Fitting an antibody to a cubilin CUB domain

The starting design is an antibody Fv whose heavy chain (HC) and light chain (LC) both rest on the target, a CUB domain from the Drosophila melanogaster cubilin homolog. All structures and binding effects here are computed predictions, not measurements.

Target: CGGKLTARNGVIESPNYPLNYPAHSRCEWQVEVSQHHQIVFEMADLNLESGYDCNWDYLEAYDLTEDDTEGERLFKVCGDETEDDKLLSSSSNMAVVRFISDDSVSKKGFRLHFHES

Starting design: VH: DVQLQESGPSLVKPSQTLSLTCSVTGDTQLQIFQSWIRKFPGNRLEYMGYVVNGIAKMYNPSLKSRISITRDTSKNQYYLDLNSVTTEDTATYYCANLLKAYWGQGTLVTVSA VL: DIVLTQSPATLSVTPGNSVSLSCRASQSEDFQQHWYQQKSHESPRLLIKFWRDVPSGIPSRFSGSGSGTDFTLSINSVETEDFGMYFCQQMAYHLDTFGGGTKLEIK

Numbering runs sequentially along each chain, not by an antibody scheme, and residues without HC or LC belong to the target. Both chains meet at Arg26, which packs against HC Phe33 and HC Tyr50 and forms a salt bridge with LC Asp96. The LC covers the region around Cys1 and Pro22, while the HC reaches Glu28 and Glu70.

Q: Do HC Leu30Ser, Leu99Met and Lys100Arg damage binding? In CDR-H1, HC Leu30 rests on Glu70. In CDR-H3, HC Leu99 grazes Arg26, Glu28 and Arg98, and HC Lys100 pairs with Glu28 and Glu70.

A: They don't; predicted binding improves, and all three swaps carry forward. HC Ser30 adds Tyr62, HC Met99 packs against Arg26, Arg98 and Ile100, and HC Arg100 extends the salt bridges to Asp68. Arginine's broad charged tip probably suits this acidic cluster, though no swap can take sole credit.

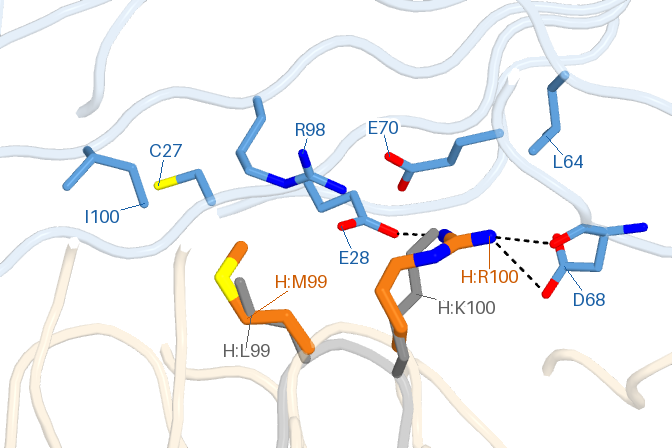
HC Lys100Arg and Leu99Met near Glu28, Asp68, Glu70 and Arg98, with old side chains gray, new ones orange and target residues blue. The close-ups each come from a single predicted structure, whose polar contacts are dashed; the text counts only contacts that most of the models share.

Q: True or false: HC Tyr50Gly with LC Tyr93Arg changes binding very little? HC Tyr50, in CDR-H2, leans on Arg26. LC Tyr93, in CDR-L3, covers Cys1, Pro15, Pro22 and Ser25.

A: False; predicted binding deteriorates sharply, and the pair is dropped. No reliable pose emerges. Losing a ring beside Arg26 and putting a charge against prolines could both hurt.

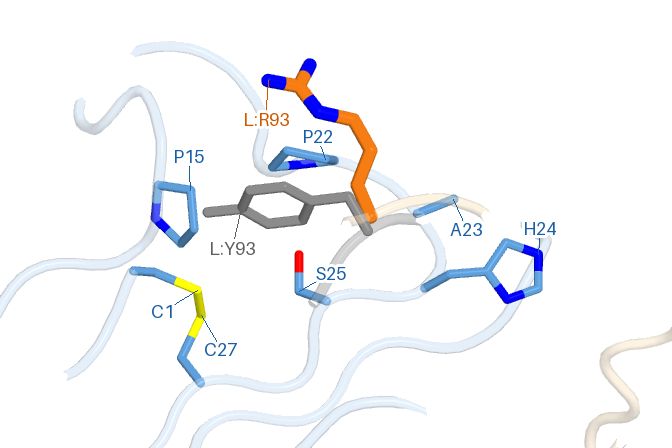
LC Tyr93Arg beside Cys1, Pro15, Pro22 and Ser25.

Q: What's the effect of HC Arg100Lys with LC His94Arg? HC Arg100 holds the acidic cluster, and the backbone of LC His94 hydrogen-bonds to Arg26.

A: Negative, by prediction, so neither stays. LC Arg94 keeps the backbone bond, but HC Lys100 retains only its bridge to Glu70, and HC Met99 leaves Ile100. The lost salt bridges are the likelier cause.

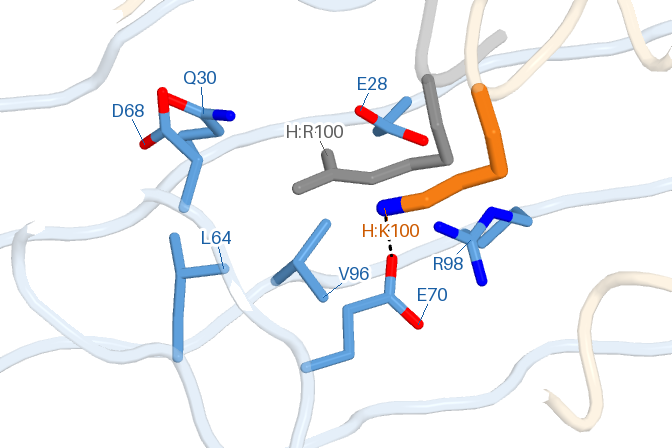
HC Arg100Lys among Glu28, Asp68, Glu70 and Arg98.

Q: Do LC Ala92Asn and His94Glu harm binding? Both CDR-L3 residues hydrogen-bond to Arg26 through their backbones.

A: They don't; modelled binding is stable, and the best design so far stands. LC Asn92 packs against Ser25 and Arg26 and bonds to the latter's backbone, while LC Glu94 only brushes Arg26. LC Asp53 gains a bond to Lys4, but LC Tyr93 loses most of its packing. Gains and losses seem to cancel.

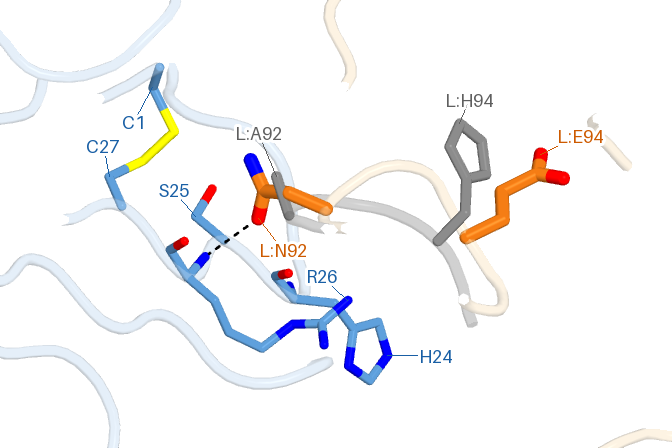
LC Ala92Asn and His94Glu near Ser25 and Arg26.

Q: True or false: HC Met99Arg with LC Phe50Thr makes little difference? HC Met99 lies against Arg26, Arg98 and Ile100, and LC Phe50, in CDR-L2, lies over Gly2 and Gly3.

A: False; computed binding falls steeply, with no dependable pose, and both are discarded. An arginine between target arginines would probably be repelled, and threonine cannot cover exposed backbone as a flat ring does.

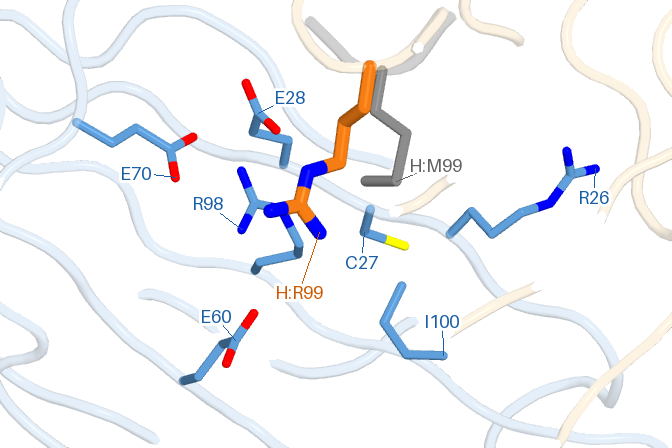
HC Met99Arg, laid onto the earlier design's pose, near Arg26, Arg98 and Ile100.

Q: How do HC Asp27Asn, LC Asp30Thr and LC Tyr93Phe affect binding? HC Asp27, in CDR-H1, skims Glu70 and Gly71. LC Asp30, in CDR-L1, bonds to the Cys1 backbone, and LC Tyr93 covers the proline patch.

A: Neutral, as modelled, and none is kept. HC Asn27 stays peripheral and LC Thr30 loses the Cys1 bonds. LC Phe93 retains the packing, adding Cys27 and a backbone bond to His24, which suggests the tyrosine hydroxyl is dispensable.

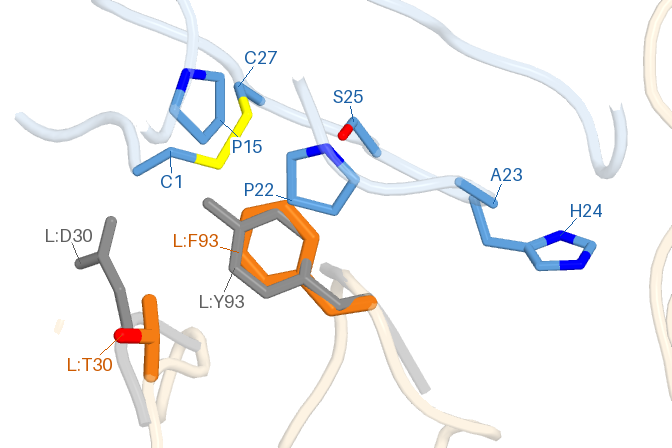
LC Tyr93Phe and Asp30Thr around Cys1, Pro15, Pro22 and His24.

Q: Does binding suffer from HC Gln29Val, HC Arg100Gly and LC Gln32Asn? HC Gln29 touches Tyr62, HC Arg100 bridges the acids, and LC Gln32 bonds to the backbones of Cys1 and Arg26.

A: It does; predicted binding suffers badly, and the set is rejected. The pose becomes uncertain. Glycine cannot form salt bridges, and the shorter asparagine may fall short of the target backbone.

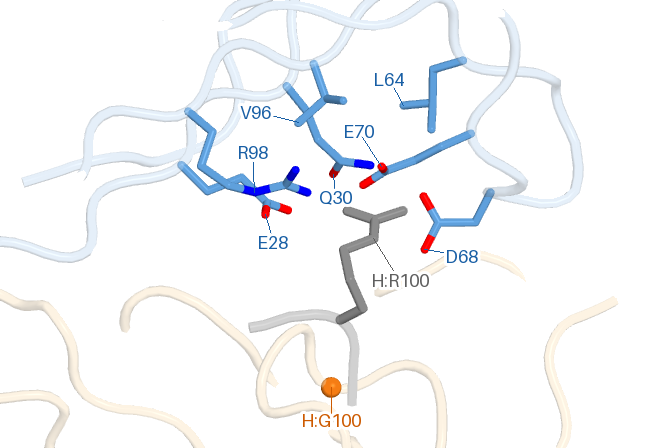
HC Arg100Gly, laid onto the earlier design's pose, near Glu28, Asp68 and Glu70.

Q: True or false: HC Ile55Met with LC Tyr93Asn barely alters binding? HC Ile55, in CDR-H2, contacts Asn55, while LC Tyr93 spans Cys1, Pro15, Pro22 and Ser25.

A: False; computed binding deteriorates, so both go. HC Met55 moves to Trp56, and LC Asn93 reaches only Pro22. LC Gln32 and LC Ala92 also lose bonds to the target backbone. A small polar side chain seems a poor cover for the prolines.

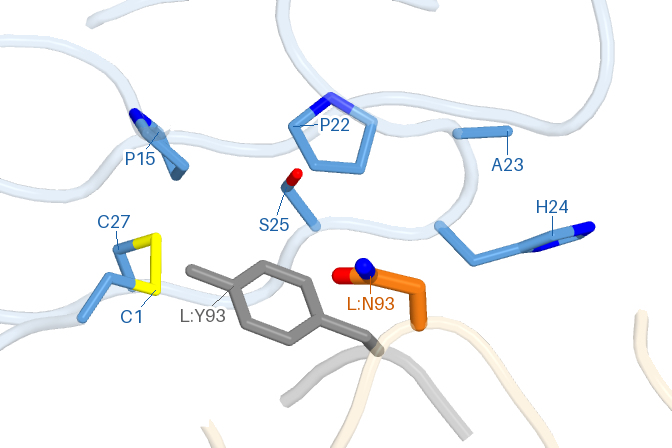
LC Tyr93Asn beside Cys1, Pro15, Pro22 and Ser25.

Q: What's the effect of HC Asp27Glu, LC Asp30Ser and LC Tyr93His? The old residues respectively skim Glu70 and Gly71, bond to Cys1, and cover the prolines.

A: Negative, in the prediction, and nothing carries forward. HC Glu27 brings its negative charge up against Glu70, LC Ser30 has no lasting contact, and LC His93 keeps only Pro22. Repulsion and thinner packing could both contribute.

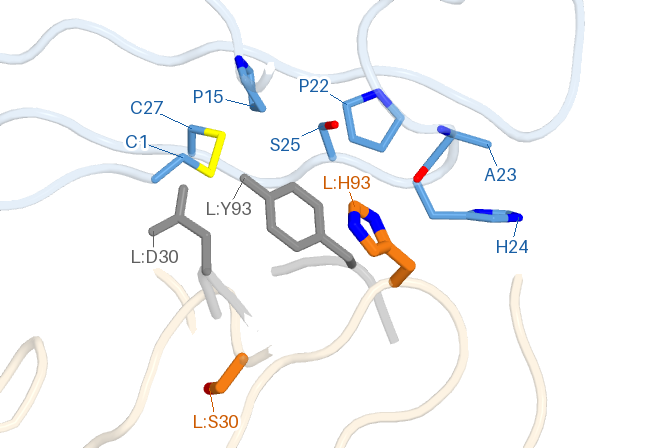
LC Tyr93His and Asp30Ser near Cys1, Pro15 and Pro22.

Q: Do HC Tyr50Phe and LC Tyr93Ile weaken binding? The HC tyrosine sits against Arg26, and the LC one against Cys1, Pro15, Pro22 and Ser25.

A: They don't; predicted binding improves, making this the best design so far. HC Phe50 still meets Arg26, and LC Ile93 keeps both prolines and Ser25. The pose shifts: HC Phe33 takes over Arg98 and Ile100 from HC Met99, and LC Glu29 bonds to Asn16. The proline patch seems to need nonpolar bulk, aromatic or not, though the two swaps share the credit.

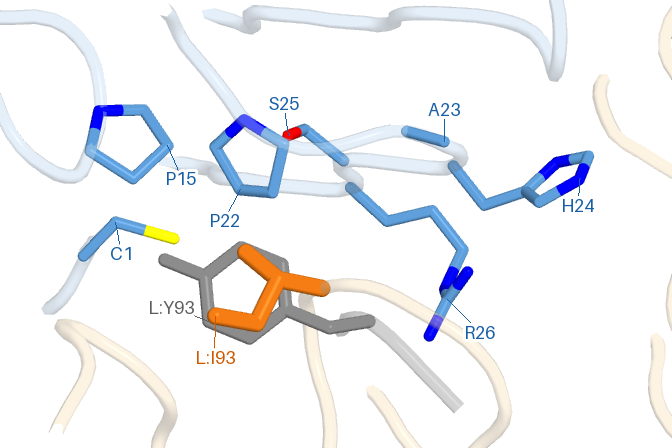
LC Tyr93Ile against Pro15, Pro22 and Ser25.

Q: True or false: HC Gln29Leu, LC Glu29Tyr and LC Gln32Phe leave binding much as it is? HC Gln29 now touches Thr69, LC Glu29 bonds to Asn16, and LC Gln32 bonds to the Cys1 backbone.

A: False; modelled binding is far poorer, without a trustworthy pose, and the swaps are abandoned. Bulky rings may crowd this polar edge, and phenylalanine cannot replace glutamine's hydrogen bond.

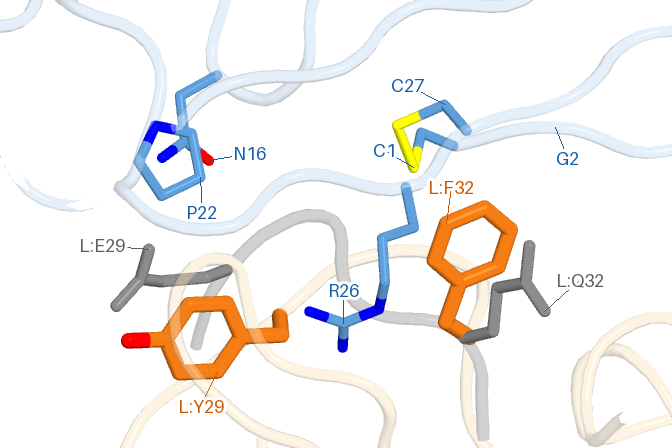
LC Gln32Phe and Glu29Tyr, laid onto the earlier design's pose, near Cys1 and Asn16.

Q: What do HC Phe33Gly, HC Arg100Gly and LC Ala92Lys do to binding? HC Phe33 contacts Arg26, Arg98 and Ile100, HC Arg100 pairs with Glu28, and LC Ala92 bonds backbone to backbone with Arg26.

A: Negative, and strongly so by prediction; none survives. No convincing pose is found. The glycines remove central packing and a salt bridge, while lysine may put unwelcome positive charge beside Arg26.

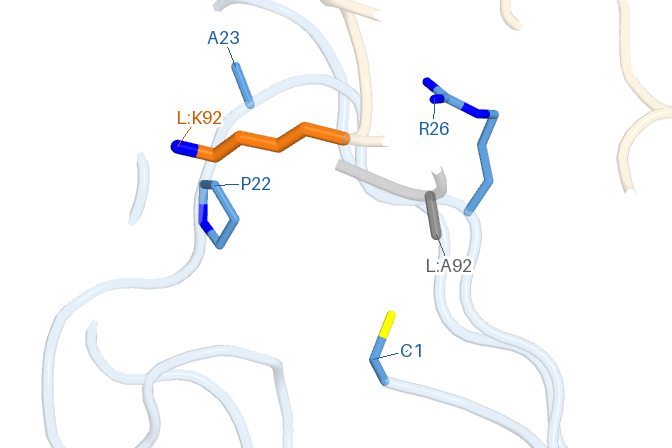
LC Ala92Lys, laid onto the earlier design's pose, near Cys1 and Arg26.

Q: Is binding damaged by HC Ile32His, LC Glu29Val and LC Asp30Gly? HC Ile32 rests on Arg98, LC Glu29 bonds to Asn16, and LC Asp30 engages Cys1, Pro15 and Asn16.

A: It is; computed binding suffers heavily, and the set is dropped. The pose moves, HC His32 finds no steady partner, and both new LC residues merely graze Cys1. HC Phe33 also leaves Arg26 and Ile100. New HC contacts elsewhere apparently cannot make up for the loosened CDR-L1.

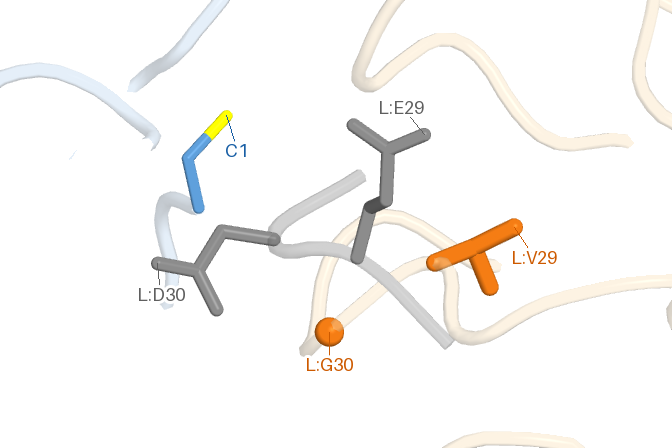
LC Asp30Gly and Glu29Val near Cys1, with the old binder laid onto the new pose.

Q: True or false: HC Asp27Asn with LC His94Arg hardly changes binding? HC Asp27 now brushes Asp67. LC His94 touches Pro22 and bonds through its backbone to Ala23 and Arg26.

A: False; predicted binding improves, and both are kept. LC Arg94 makes the same contacts, and HC Asn27 has no steady ones. Next door, HC Thr28 engages Asp68, Thr69 and Glu70, although some contacts elsewhere lapse. Removing a negative charge may let CDR-H1 approach this acidic loop. Both swaps appeared earlier without a gain, so their partners or the pose probably matter.

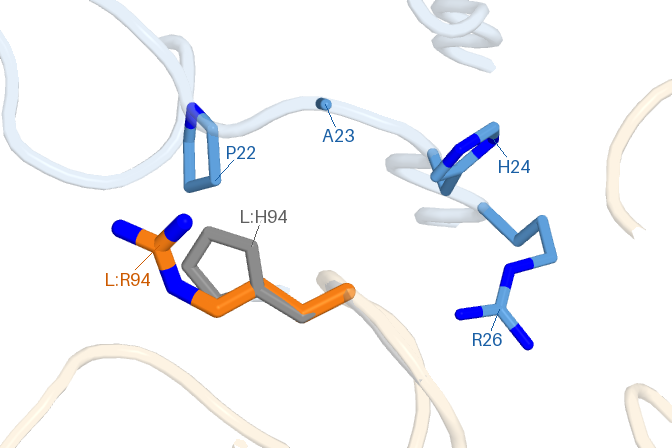
LC His94Arg beside Pro22, Ala23 and Arg26.

Q: What's the effect of HC Gln31Met with LC Asp30Gly? HC Gln31 hydrogen-bonds to Tyr58 and Glu60, while LC Asp30 bonds to the Cys1 backbone and touches Pro15.

A: Negative, with a large predicted loss and no settled pose, so neither stays. Methionine lacks glutamine's hydrogen-bonding amide, and glycine may make CDR-L1 too flexible.

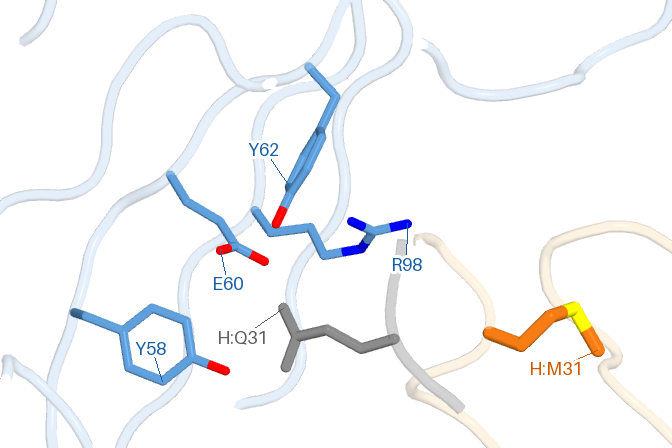
HC Gln31Met near Tyr58, Glu60, Tyr62 and Arg98.

The best design overall comes from step 14. It carries HC Asp27Asn, Leu30Ser, Tyr50Phe, Leu99Met and Lys100Arg, plus LC Tyr93Ile and His94Arg. It is predicted to bind far better than the start, with moderate confidence in the modelled interface.

Final design: VH: DVQLQESGPSLVKPSQTLSLTCSVTGNTQSQIFQSWIRKFPGNRLEYMGFVVNGIAKMYNPSLKSRISITRDTSKNQYYLDLNSVTTEDTATYYCANLMRAYWGQGTLVTVSA VL: DIVLTQSPATLSVTPGNSVSLSCRASQSEDFQQHWYQQKSHESPRLLIKFWRDVPSGIPSRFSGSGSGTDFTLSINSVETEDFGMYFCQQMAIRLDTFGGGTKLEIK

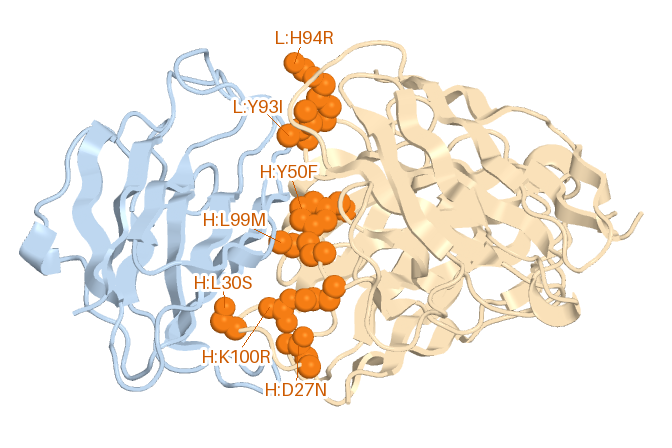
The whole final complex, with the target pale blue, the binder pale orange and side chains that differ from the start as orange spheres.

So what does this target want? Every step combines swaps, so these preferences are inferred. Around Arg26 and Arg98, the predictions favor uncharged packing from HC Phe33, Phe50 and Met99, with LC Asp96 supplying a countercharge to Arg26. Glu28 and Glu70 suit arginine at HC 100. The neighboring polar surface suits hydrogen-bonding residues, with HC Ser30 reaching Tyr62, Glu70 and Arg98, and HC Gln31 reaching Tyr58 and Glu60.

On the LC, the predictions favor a nonpolar residue such as isoleucine at 93 over Pro15 and Pro22, a ring at 50 over Gly2 and Gly3, and preserved bonds from LC Asp30, Gln32 and Ala92 to the target backbone at Cys1 and Arg26. They disfavor glycine at contact positions, strongly polar or charged residues at LC 93, positive charge at HC 99 or LC 92, and an acid at HC 27 beside the target's acidic loop.